Student: The target is the regulatory protein RecX: MDKQSAKKLKVTKIVTQKRPGRYNVYINDHYAFPVSEEVMIKFGIFKDSELDQNQINQIKVADDVSKLYNKAINFISYQTRSKKEVRDKLKSFSDNLEAIDKAVEQLEQINLLNDEHYADTYVKGVVEQQNKGPLAVSRYLKQKGIADESINIAIENNYPEEAVLRNGENQAKKVFAHNQRFPFNKRIQKTKTSLYRKGYSFDDIDTIISEMNFQGDAEQQDELLNKEGNKVWHKYRNYDDAKQRQKSKQSLYRKGFDLDDIDQFLDTKEN
The starting nanobody, numbered sequentially along its chain, is: QVQLVESGGGLVQPGRSLRLSCAASGYSISGSLLAWYRQAPGKQRELVASIYIDGSTRYADSVKGRFTISRDNGKNTVYLQMNSLKPEDTAVYYCNVLPENYWGQGTQVTVSS

Computed backbone of the complex, before any changes:
């Protein structure tokens, strides 16, 4: 018979905040909670409205989501964002993960967030700029929170094997040309390392290098060998002749010189 | 008062083109995300195209390659160029301005032989 489960609380005053569209609600002449105009209208909050505590809690939850949604809208207005980027931004404003999830869901429902389109646009940009291989693309999109299936589809649609090899060949040409100061084998190794760091697979790197027709400058290679060869021959001058030759050959081989060229050079030094 | 007025709709045959315009008054669009939505009878309103403050654009899969969104901040107007129109494009088209969430009254596009 006793029904004391709900305490009636009367809205006695509603006062605007400095920020447009925000209000302070007073219950029984005491400050109770802030609210957006949207939430105030949705819940029918006016002077003399009567609320119980459950309704007040529902109003507070709705206002949290409304504020986060508006923050997210401001963040996405400048450029496209991934869902993870929006979640991370909203975490800087709130610890309420459920409200953050609801705000992101609302943006997805009106299609202002779409991770598949985000991924597609990113891959197209990489292919045009020729600056990364598919593995680096995948790592970046994973960091942005894009699902593996969406990443795979975006790469399949926009970064086919032919484009991968073409972009890798263009990068390989640049790296090889920039390393003229090194022996030929060392230039090839530096080219492979650069492609690996740019996100090309070992299989693609092997294909790229095997299909390229890199050419060395024989006069430049002879000059390099003579210069480095004389240095290492002098370095090991205190060993007997056989050991001096062995140590010099090992050193020049590690530097990337061809074994036949090394032997020819060392033949000139033993007299 | 803020007003968004769409124009350029009408009845056209399949394969033809239309250009929609949305002119804003009482509000500058230069700092806004602009979008076109459409709603066919008995269907939910759907995003067609958007143009962001940085100039990047996004399109629904159903219109990609056929429609182009653009903005002219000097004329305070957003456009939707609609090429290769199909009967499935028949809808009321609305412009939208964010973050303020202003909407136009809509313009009817009907694609029929």
């Amino acid at each position: 018979m006793d029904k004391q489960s709900a305490k009636k609380l009367k809205v006695t005053k509603i006062v605007t905040q400095k920020r447009p569209g925000r209000y302070n609600v007073y219950i029984n002449d005491h400050y109770a909670f802030p609210v957006s105009e949207e939430v105030m209208i949705k819940f029918g909050i006016f002077k003399d409205s009567e609320l119980d505590q459950n309704q007040i809690n529902q109003i507070k939850v709705a206002d949290d989501v409304s504020k986060l949604y508006n923050k997210a809208i401001n963040f996405i207005s400048y450029q496209t964002r991934s869902k993870k980027e929006v979640r991370d931004k909203l975490k800087s404003f709130s610890d309420n993960l459920e409200a953050i999830d609801k705000a992101v869901e609302q943006l997805e429902q009106i299609n202002l967030l779409n991770d598949e389109h985000y991924a597609d646009t990113y891959v197209k940009g990489v292919v045009e700029q020729q600056n990364k291989g598919p593995l680096a693309v995948s790592r970046y999109l994973k960091q942005k929170g894009i699902a593996d299936e969406s990443i795979n589809i975006a790469i399949e649609n926009n970064y086919p094997e032919e484009a991968v090899l073409r972009n890798g060949e263009n990068q390989a040409k640049k790296v090889f040309a920039h390393n003229q100061r090194f022996p030929f084998n060392k230039r090839i190794q530096k080219t492979k390392t650069s492609l690996y760091r740019k996100g090309y697979s070992f299989d693609d790197i092997d294909t790229i290098i095997s299909e390229m027709n890199f050419q060395g400058d024989a006069e430049q290679q002879d000059e390099l060998l003579n210069k480095e060869g004389n240095k290492v021959w002098h370095k090991y001058r205190n060993y007997d002749d056989a050991k001096q030759r062995q140590k010099s050959k090992q050193s020049l081989y590690r530097k990337g010189f061809d074994l036949d060229d090394i032997d020819q050079f060392l033949d000139t030094k033993e007299n | 008062q803020v007003q968004l007025v769409e124009s350029g709709g009408g009845l056209v045959q399949p394969g033809r083109s239309l250009r929609l315009s949305c002119a804003a008054s009482g509000y500058s669009i230069s700092g806004s995300l602009l979008a076109w939505y459409r709603q066919a009878p008995g269907k939910q309103r759907e995003l067609v195209a958007s143009i962001y403050i940085d100039g990047s654009t996004r399109y629904a899969d159903s219109v990609k390659g056929r429609f182009t969104i653009s903005r002219d901040n000097g004329k305070n107007t957003v456009y939707l160029q609609m090429n290769s129109l199909k009967p499935e494009d028949t809808a009321v088209y609305y412009c939208n301005v964010l973050p303020e969430n202003y909407w136009g009254q809509g313009t009817q596009v009907t694609v029929s032989s």

Tutor: Every structure and outcome here is a computed prediction, with no experiment to confirm it.

Student: Does Y52R in the binder help or hurt?

Tutor: It hurts predicted binding badly. Y52, in CDR2, lies against the target's I76, Y78, Q79 and T80, and with arginine there is no reliable bound arrangement. A flexible, charged chain is probably a poor substitute for a flat ring on that surface.

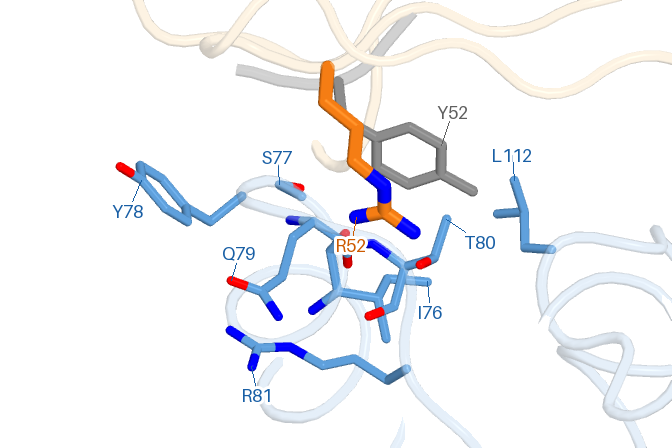
Y52R overlaid on the earlier pose near target I76 and Y78 to T80, with the old side chain gray, the new one orange and target residues blue. Only one of the repeated predictions is pictured each time, with dashes for its possible hydrogen bonds; the text goes by what most predictions agree on, which may be fewer bonds.

Student: Tell me what L33T, I53H, D54L and R58Q together do to affinity.

Tutor: They lower predicted affinity sharply, leaving no dependable pose. Originally, L33 in CDR1 touches target S77, while I53 and D54 in CDR2 form backbone hydrogen bonds with target S77 and Y78. R58, also in CDR2, hydrogen-bonds to target N111, L112 and H117. With all these disturbed, no single mutation can be blamed.

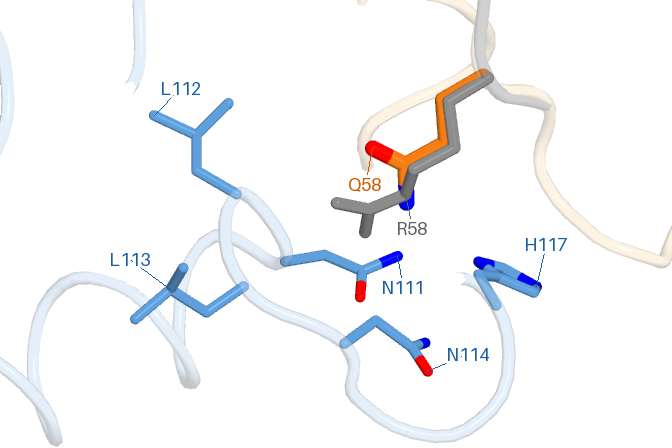
R58Q overlaid on the earlier pose beside target N111, L112 and H117.

Student: Give a verdict on S56L with R58N: tighter, looser, or the same?

Tutor: Much looser, by prediction, and the placement becomes uncertain. S56 in CDR2 only grazes target Q79 and T80. Leucine might crowd that spot, or the shorter asparagine might miss R58's partners.

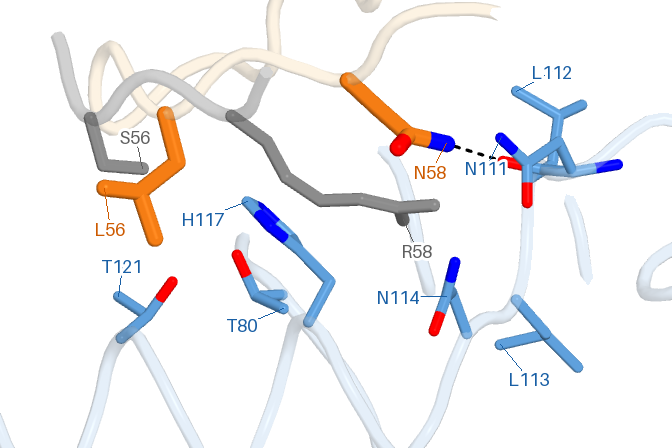
R58N and S56L near target T80, N111, L112 and H117.

Student: I only have budget for mutants predicted to bind better. Does L33K with L98V qualify?

Tutor: It doesn't; predicted binding falls steeply, with no convincing pose. L33 rests on target S77, and L98 in CDR3 on target I73. Lysine brings a charge that could be costly to bury, while valine shortens a hydrophobic side chain.

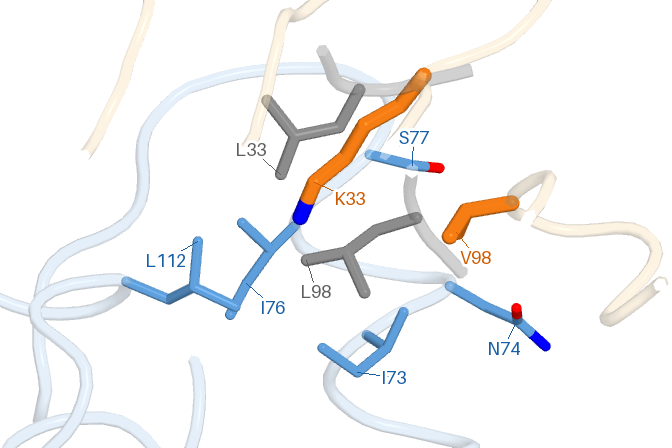
L33K and L98V near target I73, S77 and L112.

Student: Do D54F and P99M help or hurt?

Tutor: They hurt the prediction greatly, and the binder finds no settled position. D54 sits against target Y78 and Q79, and P99 in CDR3 against target N74. Phenylalanine may be too bulky beside the backbone hydrogen bond, or losing proline may loosen CDR3.

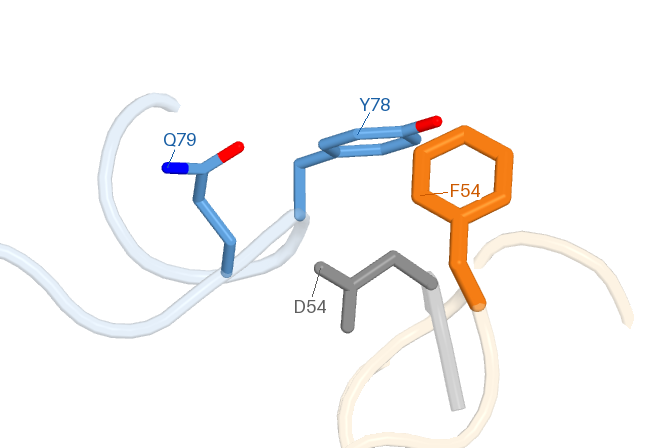
D54F overlaid on the earlier pose beside target Y78 and Q79.

Student: What do L34P, D54S, R58N and E100P do to affinity?

Tutor: They lower it in the prediction, and no trustworthy pose emerges. D54 and R58 both hydrogen-bond to the target in the starting design. L34 in CDR1 and E100 in CDR3 make no lasting contact, but prolines there could distort the binder's backbone.

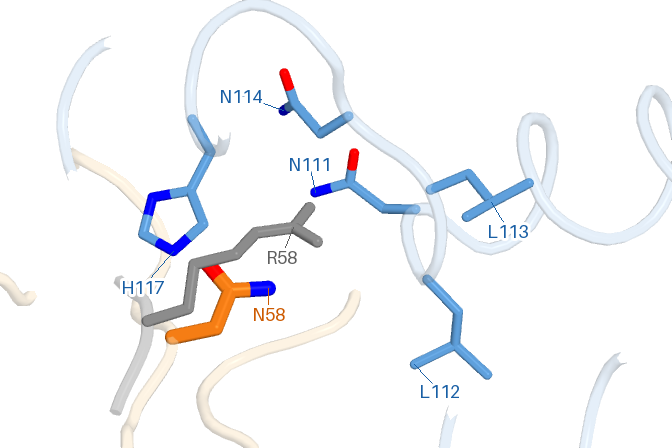
R58N beside target N111, L112 and H117.

Student: What is the verdict on L33K, Y52F, D54P and Y59R?

Tutor: Far looser, as modelled, with no clear placement. L33 and Y52 both meet the target stretch from I76 to T80, while Y59 in CDR2 merely brushes target H117. Proline has no backbone NH and could upset the pairing of position 54 with target Y78, though this mutant isolates nothing.

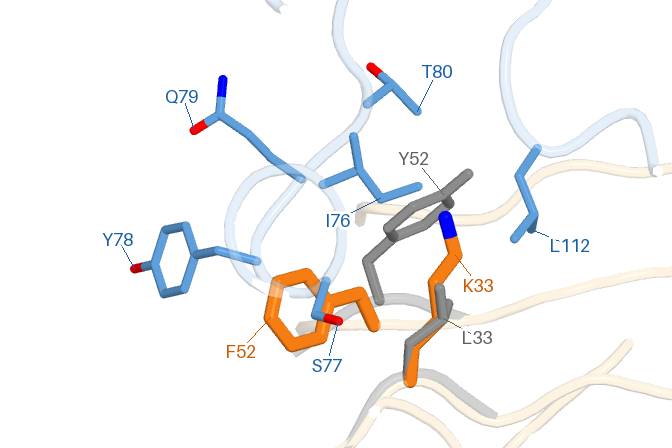
Y52F and L33K overlaid on the earlier pose near target I76 to T80.

Student: Does the mutant with L33M, S56T, R58K and L98A earn a place in my budget?

Tutor: It doesn't; computed binding drops heavily, and the pose is unresolved. Lysine keeps R58's charge but lacks its branched hydrogen-bonding tip, and alanine removes most of the side chain touching target I73. The milder mutations at 33 and 56 may also contribute.

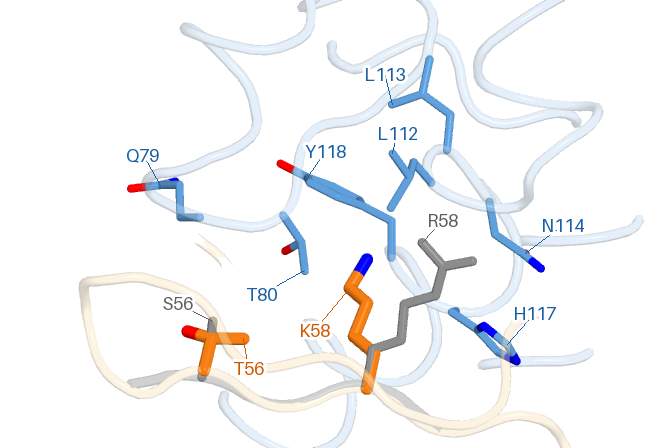
R58K and S56T overlaid on the earlier pose near target Q79, T80, L112 and H117.

Student: Do D54G, S56A, R58K and L98F help or hurt?

Tutor: They hurt predicted binding severely, again without a reliable pose. Glycine could make the backbone facing target Y78 too flexible, and phenylalanine adds bulk beside target I73. R58K recurs, but its companions keep us from judging it alone.

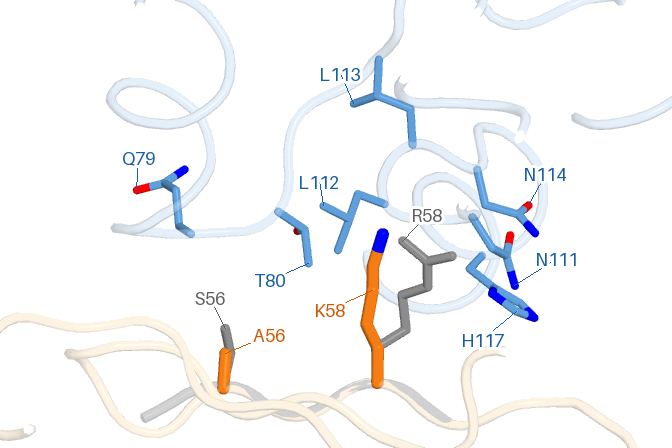
R58K and S56A overlaid on the earlier pose near target Q79, T80, N111 and H117.

Student: Tell me what Y52F with R58D does to affinity.

Tutor: It raises predicted affinity, making this the best design so far. F52 keeps the tyrosine's contacts, so the hydroxyl seems dispensable. D58 gives up target N111 and L112, but lies against target H117 and hydrogen-bonds to it, a natural pairing for a carboxylate and a histidine. The backbone of binder Y59 also bonds to H117, while framework D61 loses its own bond there and sits near the like-charged target D120. The two mutations share the credit.

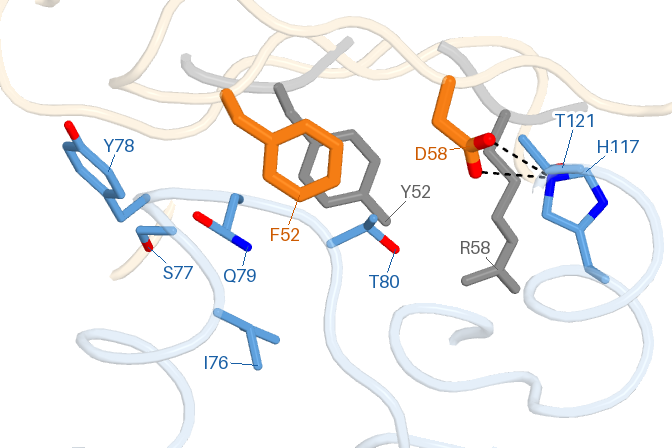
Y52F and R58D near target I76 to T80 and H117.

Student: Building on that design, are I53F, D54Y, S56R and D58N tighter, looser, or the same?

Tutor: Much looser in the prediction, with no dependable placement. Large rings at 53 and 54 may obstruct the backbone pairing with target S77 and Y78. The mutant also adds a long, charged chain near target Q79 and removes the charge facing target H117.

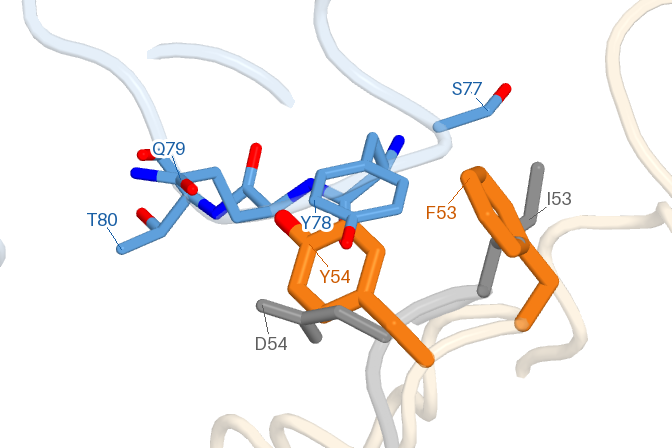
I53F and D54Y overlaid on the earlier pose beside target S77 to T80.

Student: Do S32R, I53T, D54N and N101R qualify for my budget?

Tutor: They qualify; predicted binding goes up, and this becomes the best design so far. T53 and N54 keep the backbone pairing, and their small polar side chains add hydrogen bonds to the backbone of target S77 and Y78, respectively. In CDR3, N101 has no steady partner, whereas R101 reaches target Y69 and hydrogen-bonds to target Q106. Position 32 in CDR1 makes no stable contact either way. The new bonds plausibly explain the gain, but their shares are unknown.

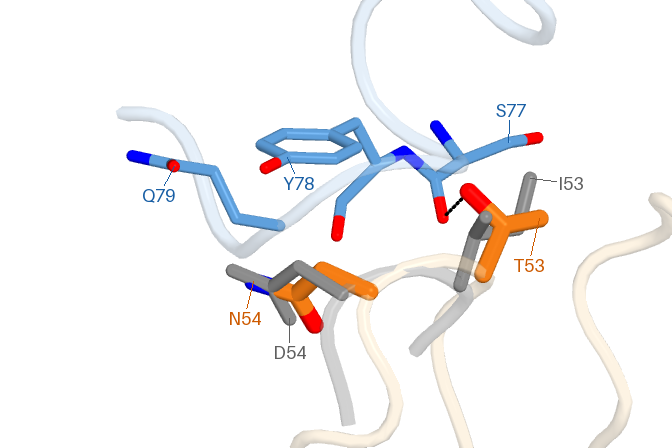
I53T and D54N beside target S77, Y78 and Q79.

Student: Does adding E100L help or hurt?

Tutor: It helps predicted binding, so we carry it forward in the best design so far. Neither side chain touches the target consistently, so direct contacts don't explain the gain. Removing a negative charge may suit the neighboring binder R101, which in this design forms a salt bridge with target E38, but that is a guess.

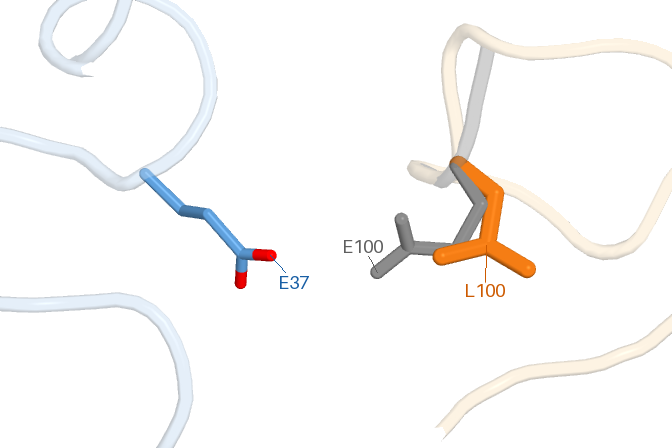
E100L with target E37.

Student: What do F52Y, D58E, L98Y and R101Y do to affinity?

Tutor: They lower predicted affinity greatly. Y101 only skims target Y69, losing arginine's bonds to target E38 and Q106. Y52 loses touch with target S77, E58 keeps the hydrogen bond to target H117 but no longer nestles against it, and binder D61 loses a salt bridge with target K124. Y98 gains contact with target I110, which apparently cannot make up for the rest.

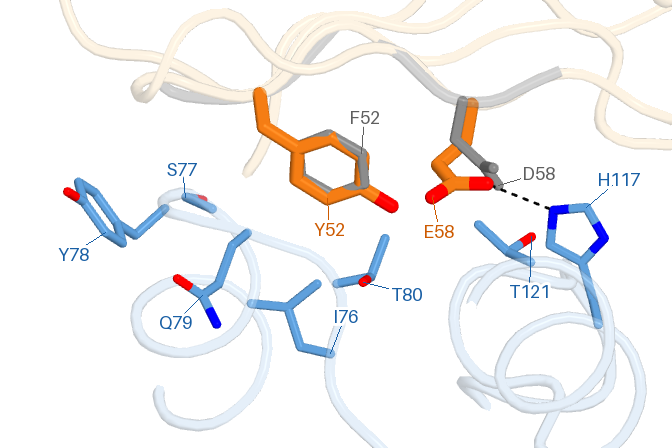
F52Y and D58E near target I76 to T80 and H117.

Student: Give a verdict on F52N.

Tutor: Far looser, as computed, and the pose is no longer reliable. F52 spans target I76 through T80, a surface that a small amide probably cannot cover. Like Y52R, this single mutation suggests the site needs an aromatic ring.

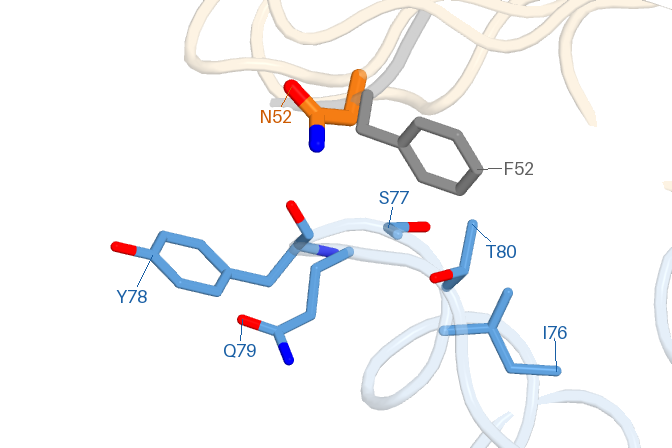
F52N overlaid on the earlier pose beside target I76 to T80.

Student: Does L98V make my budget?

Tutor: It doesn't; predicted binding is about flat, so L98 stays. Valine touches target I73 and L112 just as leucine does, so this hydrophobic patch seems to accept either. That points to lysine as the likelier problem in L33K with L98V, although the surrounding design differs.

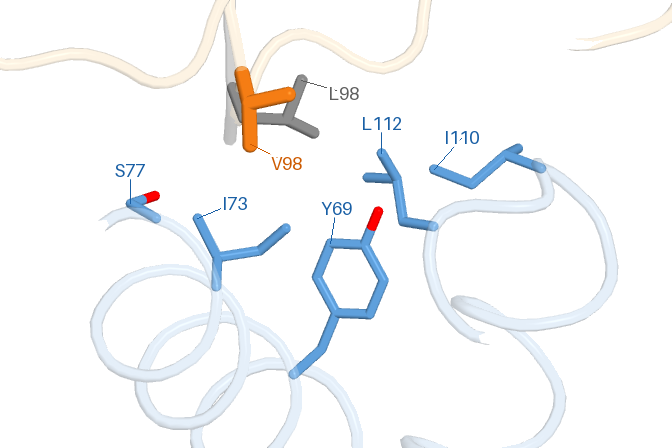
L98V near target I73 and L112.

Student: Do F52R, T53I, N54D and R101N help or hurt?

Tutor: They hurt predicted binding badly. R52 trades the ring's broad contact for a hydrogen bond to the backbone of target I76. I53 and D54 lose the hydrogen bonds to target S77 and Y78, and N101 has no steady partner. The starting design keeps its backbone pairing with I53 and D54, so R52 may be what disrupts it here.

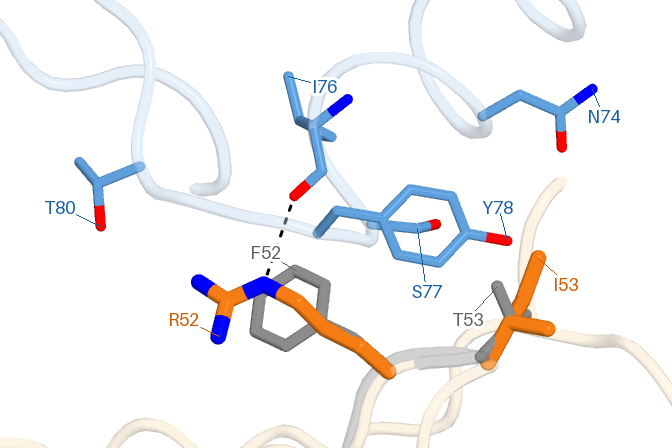
F52R and T53I near target I76, S77, Y78 and T80, with the old binder overlaid on the new pose.

Student: Which design is best overall?

Tutor: The one carrying S32R, Y52F, I53T, D54N, R58D, E100L and N101R. It is predicted to bind far better than the start, with moderate confidence in its interface.
Its sequence is: QVQLVESGGGLVQPGRSLRLSCAASGYSISGRLLAWYRQAPGKQRELVASIFTNGSTDYADSVKGRFTISRDNGKNTVYLQMNSLKPEDTAVYYCNVLPLRYWGQGTQVTVSS

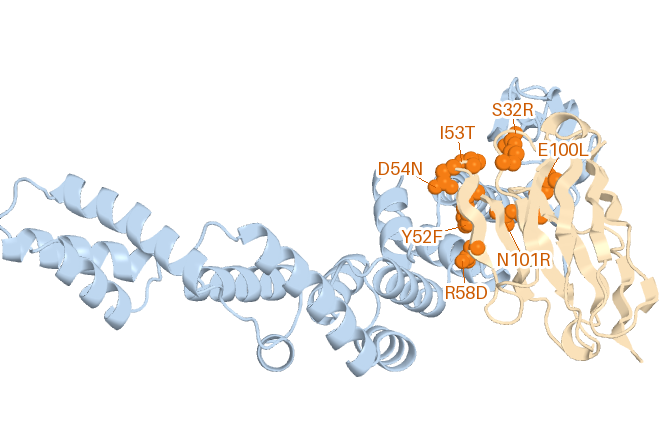
The final complex, with the target pale blue, the binder pale orange and side chains that differ from the start as orange spheres.

Student: What does RecX want from a binder?

Tutor: The predictions favor an aromatic ring at binder position 52, phenylalanine in the best design, lying across target I76 to T80. Beside it, they favor small polar residues, T53 and N54, that hydrogen-bond to the backbone of target S77 and Y78. They also favor aspartate at 58 facing target H117, and arginine at 101 reaching target E38, Y69 and Q106, though the choices at 53, 54, 58 and 101 all arrive in combinations.

Binder L33 and either leucine or valine at 98 supply hydrophobic contact around target S77, I73 and L112. Leucine is preferred to glutamate at 100, for unclear reasons. The clearest thing to avoid is replacing the ring at 52 with arginine or asparagine. Lysine at 33 and bulky rings at 53 or 54 also look unfavorable, though that evidence comes only from combined mutations.